# Designing a minibinder for chloroplast exonuclease V

The target is chloroplastic exonuclease V from Pentapetalae, a group of flowering plants, and the sequence may cover just one domain. The site spans several helices rich in aromatic and aliphatic side chains, nearby loops and an exposed strand edge.

Target sequence: MPENGSDRNPILVDTKTRVRDTLPAEPQSRNGRLQLMCYKYLWDTLVANSFPSGQFFDFFSLNRSYMLSKDIRERTASSGFPAKTLDDVIQYYINTCSMLPTSHDRLLLRYELQKDQSVLGEDEFAYDPDWLKRQIQSNLEFWLGEREASYTPQEERWKCRHCQFASICSGNPFPNIPRGSSSSSDHSSSSS

Starting binder, 64 residues: MKKKKRNVVFFFLMKNGKVFPFPFVYEDGDDDYDLYLDIIDEISSKIEDDDYTFSSKRLELRFS

Backbone model:
Amino acid sequence: MPENGSDRNPILVDTKTRVRDTLPAEPQSRNGRLQLMCYKYLWDTLVANSFPSGQFFDFFSLNRSYMLSKDIRERTASSGFPAKTLDDVIQYYINTCSMLPTSHDRLLLRYELQKDQSVLGEDEFAYDPDWLKRQIQSNLEFWLGEREASYTPQEERWKCRHCQFASICSGNPFPNIPRGSSSSSDHSSSSS
Amino acid sequence: MKKKKRNVVFFFLMKNGKVFPFPFVYEDGDDDYDLYLDIIDEISSKIEDDDYTFSSKRLELRFS
């Protein structure tokens, strides 16, 4: 099949499910655009072979020569990328990313009705790196680290700023909730 | 049920303001998704420090 699509750069699409059959108001739509632009930035950075493996291992004090479990070694061998150590799997990620194209400059928020998955609308917009840079210089880790907590509808999060939890909303939107995330095994690995 | 949907899932390991993303491109209903998840879980299980966070995000890839 010839590459009749002259642009092999994938458009990143973030699908949002809505209970109501209305599109989100501007504050919620703006935050969705910001998040999707962050993901484009991360995609393009990784494709450019920017994953800092040495920093990763040093930062988490990981032994890159650690032997993977027997289960993982067998499954990676069967899948066509034999890996024995932590370093082997990180090199696989680096190599896999180098084979991907950069993503398209246009981005798409897609809104679907929860009950029947019909398309309520689409918000296609252009990547704006200068605007993104200004937004993320202070808060990228905050956005990514709070994804589960932050993905209640933005409308509801915005309204939290007007509720009795003013200390939570007034300058530190994610206060010192006990970092159960620091004992990540309880929630992240308890599947379903 | 559609088998042709292409996706990327980002797995994120984060600590002290640093983010380490691990993307995986896949099609619905198949293949090495569970292996990738188990690999990331094994990597994170070797992190001695308990003050990191793990999260993920899935996006659809549309090729023209």

Every structure and binding verdict here comes from computation, and nothing has been measured. Each design is compared with the working design, the best so far, which begins as the starting binder. Mutations always refer to the binder.

## E42D+D50A+F54Y

Does E42D+D50A+F54Y push affinity up or down? Neither, the prediction suggests. In the binder's helix, Glu42 hydrogen-bonds to the backbone and side chain of target Ser69. The shorter Asp keeps the backbone bond and trades target Leu68 for Ile72. Binder positions 50 and 54 make no lasting contact before or after.

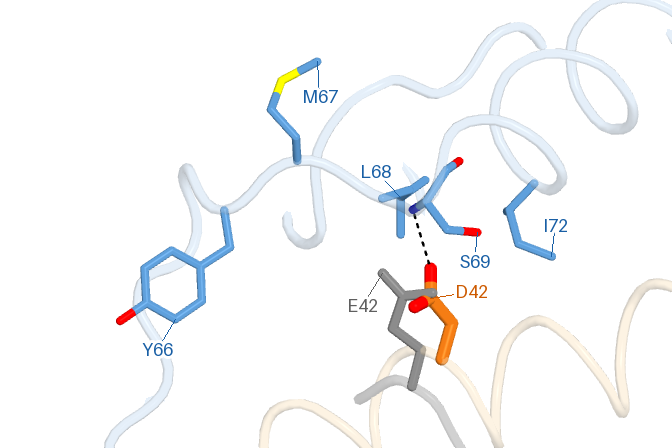
E42D near target Leu68, Ser69 and Ile72, with the old side chain gray, the new one orange and target residues blue. Dashes in these pictures mark polar contacts in a single prediction; the text follows the consensus of the predictions, so the two can differ.

## G17Y+D32K+I39V

Would G17Y+D32K+I39V hurt binding? No, little change is expected. The smaller Val39 in the helix keeps target Ile72 and Val89 but loses Phe81. Binder Tyr17 and Lys32 add hydrogen bonds to target Ser167 and Ser79 respectively, perhaps offsetting that loss.

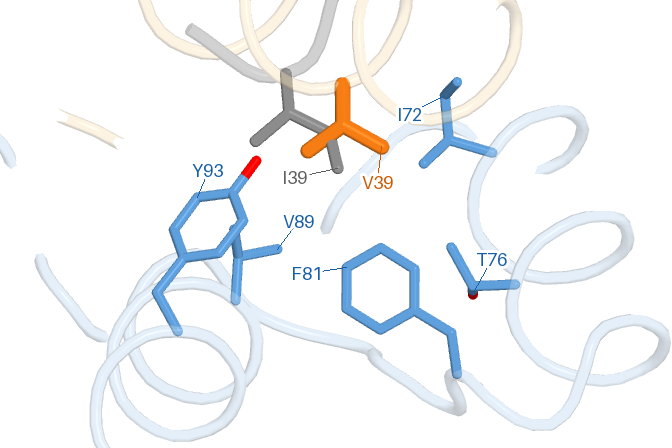
I39V among target Ile72, Phe81 and Val89.

## V8A+F10Y+F63Y

Is there any benefit from V8A+F10Y+F63Y? Neither benefit nor harm is predicted. On the binder's first strand, Ala8 and Tyr10 still rest against target Trp43, and Tyr10 adds a hydrogen bond to the target's Tyr39 backbone. Binder Tyr63 stays on target Pro10, so all three keep their old partners.

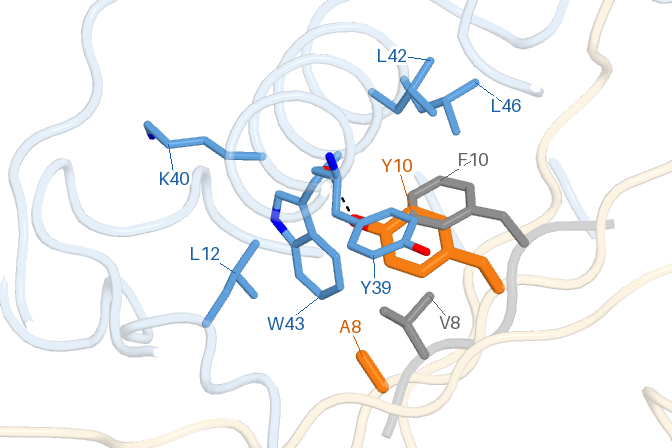
F10Y and V8A beside target Tyr39 and Trp43.

## L35F+Y36W+L59P

Is L35F+Y36W+L59P a stronger binder? No, it is predicted to be weaker. On the third strand, Leu59 reaches target Leu12, Val13, Asp14, Leu36 and Tyr39, while proline keeps only Leu12 and Tyr39. The nearby salt bridge from binder Lys57 to target Asp14 also disappears.

In the helix, both new rings lose target Phe81, and Trp36 drops the hydrogen bond to target Tyr92. Proline suits strands poorly and is a plausible culprit, but the mutations aren't separated here.

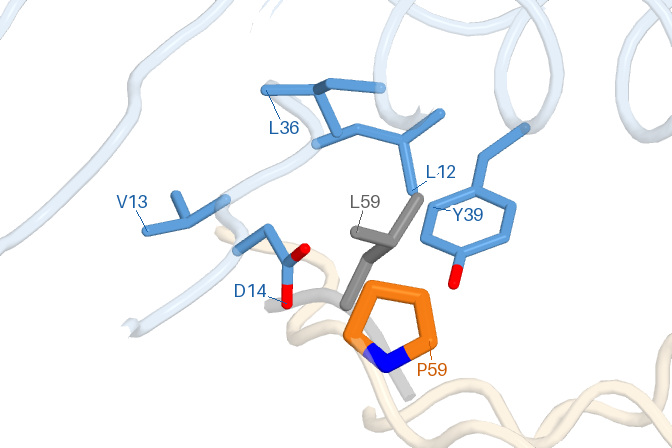
L59P near target Leu12, Val13, Asp14, Leu36 and Tyr39.

## F20L+Y52R+L59M

Which way does F20L+Y52R+L59M move affinity? Down, in the model. Phe20, on the second strand, nestles among target Phe51, Gln55, Phe56, Phe59 and Phe60, and leucine gives up Gln55 and Phe59. Binder Met59 loses target Leu12 and Leu36, while binder Arg52 finds no stable partner. Thinner packing on either strand could explain the drop.

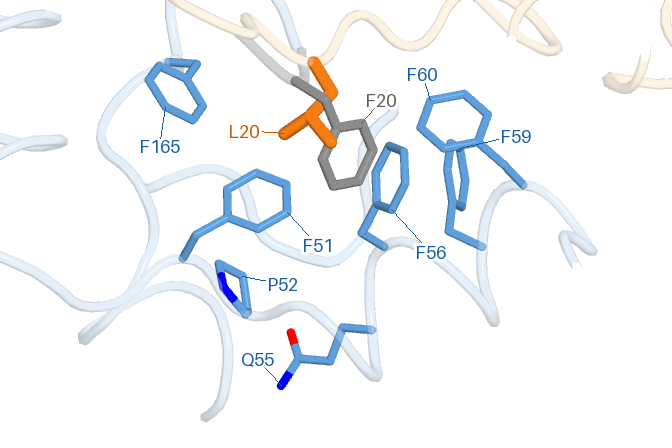
F20L among target Phe51, Gln55, Phe56, Phe59 and Phe60.

## K15Y+E42Q+K57F

Would K15Y+E42Q+K57F weaken the binder's hold? Yes, it's predicted to. Binder Tyr15 keeps target Phe59 and Phe60, and binder Gln42 preserves the hydrogen bonds to target Ser69. The clearer change is on the third strand, where Phe57 stays against target Tyr39 but loses Arg147 and cannot form lysine's salt bridge with target Asp14. That missing charge pair may be the cost.

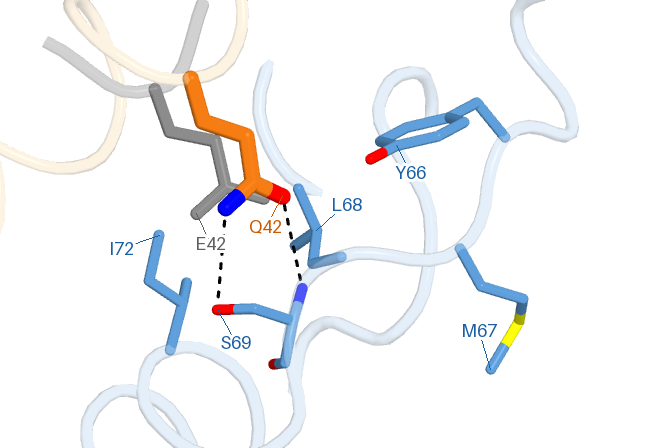
E42Q beside target Leu68, Ser69 and Ile72.

## P21A+E60P+F63K

Does P21A+E60P+F63K bring any gain? No gain and no loss, by prediction. Binder Ala21 moves from target Leu46 to Leu42, and binder Lys63 leaves target Pro10. Pro60 retains the third strand's backbone hydrogen bond with target Val13, presumably through its carbonyl, since proline has no amide hydrogen. This strand can apparently accommodate a proline here.

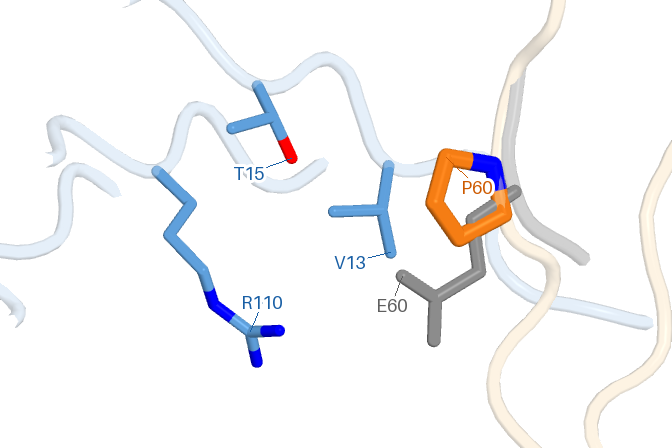
E60P near target Val13, Thr15 and Arg110.

## M14F+K18V+R58E

Does M14F+K18V+R58E bind more tightly? No, it is expected to bind about as well. Binder Phe14 picks up target Gln164, and binder Val18 keeps target Phe59 while adding Pro175. Position 58 only grazes target Asp14 with either charge. These strand positions seem peripheral.

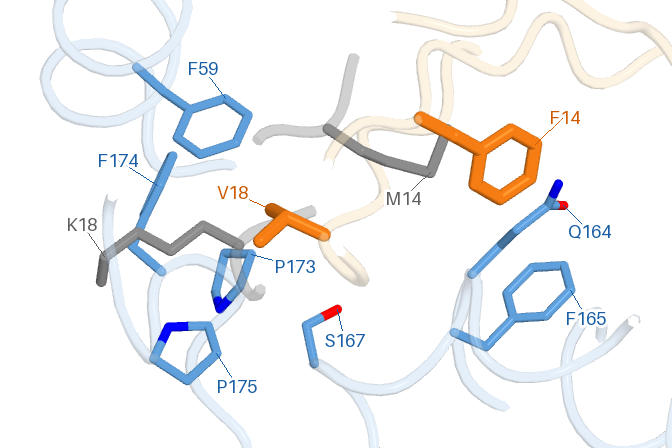
K18V and M14F near target Phe59, Gln164 and Pro175.

## F10Y+F12Q+K15M

Does affinity rise or fall with F10Y+F12Q+K15M? The prediction leaves it roughly level. On the first strand, Tyr10 and Gln12 both hydrogen-bond to target Tyr39, but lose target Trp43 and Leu42 respectively. Binder Met15 lies against target Phe59 and Phe60 as lysine did. New polar contacts may balance the lost packing.

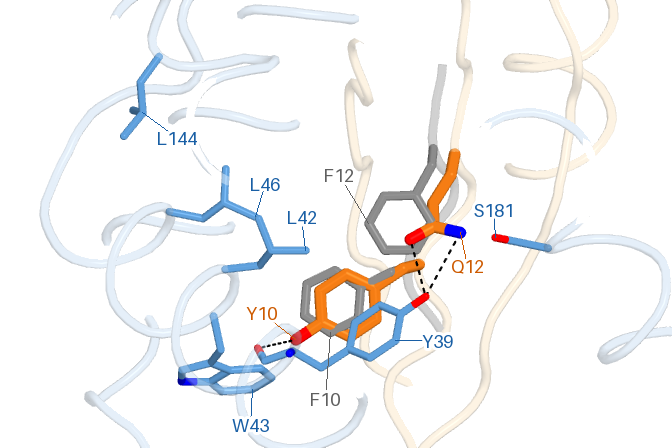
F10Y and F12Q near target Tyr39, Leu42 and Trp43.

## L35F

Would L35F alone hurt binding? No, it is actually predicted to help, and it becomes the working design. Like leucine, this helix phenylalanine touches target Arg75 and Thr76, but it exchanges target Phe81 for Tyr92. As the binder shifts, its Ile39 also reaches Tyr92, while its Tyr36 loses that packing.

The flat ring probably fills this patch better. The earlier setback with L35F therefore seems due to its companion mutations, or to the combination.

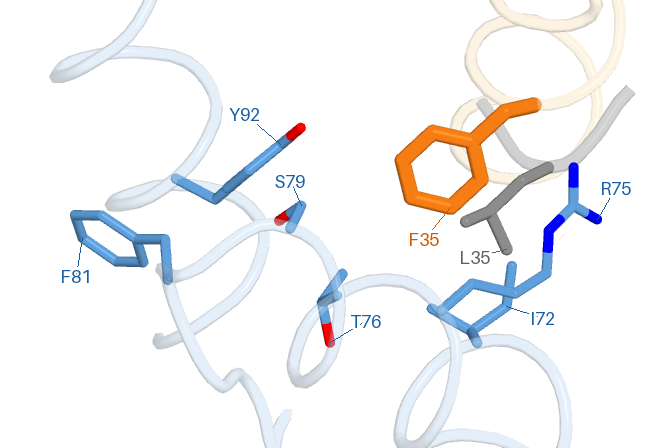
L35F among target Arg75, Thr76, Phe81 and Tyr92.

## F24I+F35W+K57Y

Is anything gained from F24I+F35W+K57Y? No, the model treats it as a liability. Binder Ile24 only brushes target Tyr93, where phenylalanine packed, and the bulkier binder Trp35 swaps target Tyr92 for Ile72. Binder Tyr57 hydrogen-bonds to target Asp14 and Lys16 but forfeits the salt bridge. Any of these could contribute, though both aromatic replacements of Lys57 now appear in designs predicted to be weaker.

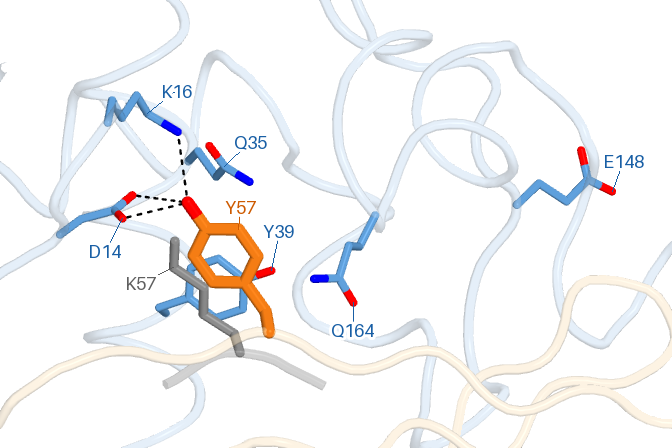
K57Y near target Asp14, Lys16, Tyr39 and Gln164.

## F20L+K46Q+F54V

Is F20L+K46Q+F54V a tighter binder? No, it is predicted to be far weaker. Binder Leu20 keeps target Phe56 and Phe60 but loses Phe51 and Phe59. In the helix, Gln46 gains a hydrogen bond to target Tyr66 and lets go of Leu86, while position 54 stays off the interface. F20L is never tested alone, but its second poor showing suggests that the target's aromatic cluster prefers a ring.

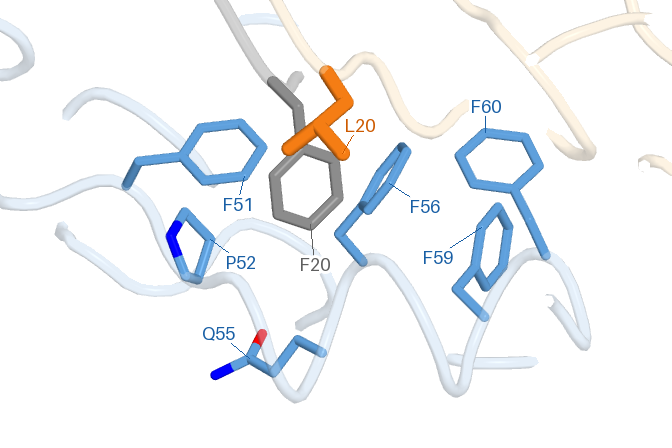
F20L against target Phe51, Phe56, Phe59 and Phe60.

## M14E+K18V+P23L

Does M14E+K18V+P23L send affinity up or down? Up, by prediction, and all three mutations join L35F in the working design. On the second strand, Pro23 touches target Leu46, Tyr93 and Cys97. Leucine packs against target Trp43 and Leu46 and makes a backbone hydrogen bond to Tyr93, plausibly using the amide hydrogen that proline lacks.

Binder Phe10 and Phe12 gain packing too. Binder Glu14 only skims target Gln164 and Val18 stays on target Phe59, so P23L is the likeliest contributor, though it isn't isolated.

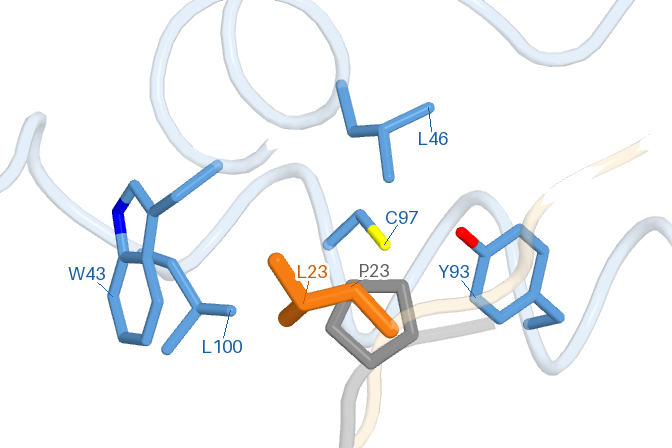
P23L among target Trp43, Leu46, Tyr93 and Cys97.

## I39M

Would I39M harm binding? No, it likely has no real effect in the model. This helix methionine keeps target Val89 and Tyr92 and loses Ile72. Together with the earlier valine, it suggests that the position accepts several aliphatic shapes.

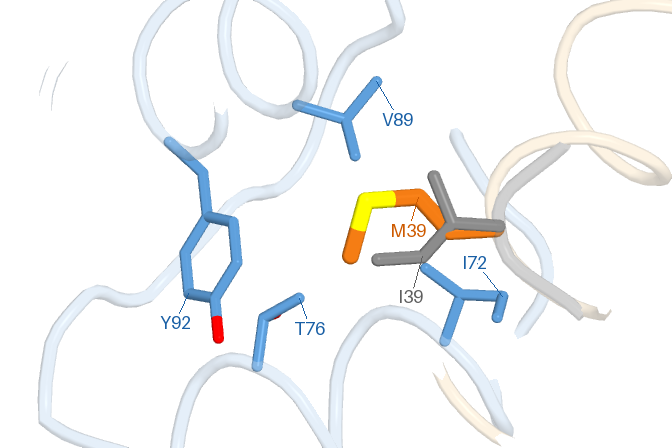
I39M near target Ile72, Val89 and Tyr92.

## P21V+L23M+K46H

Does P21V+L23M+K46H offer a benefit? None is predicted, nor any harm. Binder Met23 reproduces leucine's packing and its backbone bond to target Tyr93. Binder Val21 keeps target Leu42 and Leu46 but loses Phe174, and binder His46 retains target Tyr66 and Leu86. The interface changes little, and the working design stands.

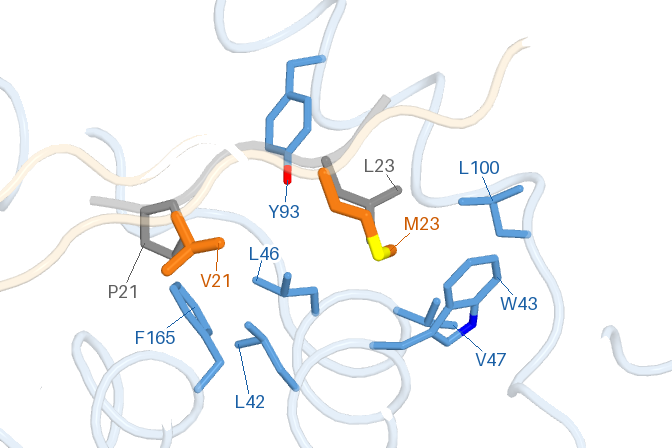
L23M and P21V near target Leu42, Trp43, Leu46 and Tyr93.

## The resulting binder

The best design carries M14E+K18V+P23L+L35F. It is predicted to bind better than the starting binder, with a confidently modelled interface.

Final sequence: MKKKKRNVVFFFLEKNGVVFPFLFVYEDGDDDYDFYLDIIDEISSKIEDDDYTFSSKRLELRFS

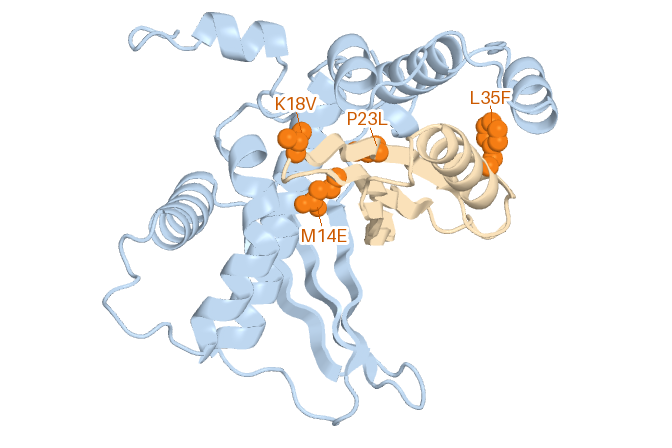
The final complex, with the target pale blue, the binder pale orange and side chains that differ from the start as orange spheres.

## What this target wants

The predictions favor broad hydrophobic coverage. Binder Phe20 and Phe22 meet the aromatic cluster around target Phe51 and Phe56, while binder Phe10 and a leucine or methionine at 23 cover target Trp43 and Leu46. In the helix, the best-supported choice is Phe35 against target Arg75, Thr76 and Tyr92. An aliphatic residue suits binder position 39, and a hydrogen-bonding one at 42 engages target Ser69.

Along the target's strand edge, the predictions favor backbone pairing through binder positions 60 and 62, leucine at 59, and Lys57 opposite target Asp14.

They argue against shrinking binder Phe20, replacing Leu59 with proline or methionine, putting an aromatic at 57, or enlarging Phe35 to tryptophan. Each of those warnings comes from combined mutations, so the individual blame remains an inference.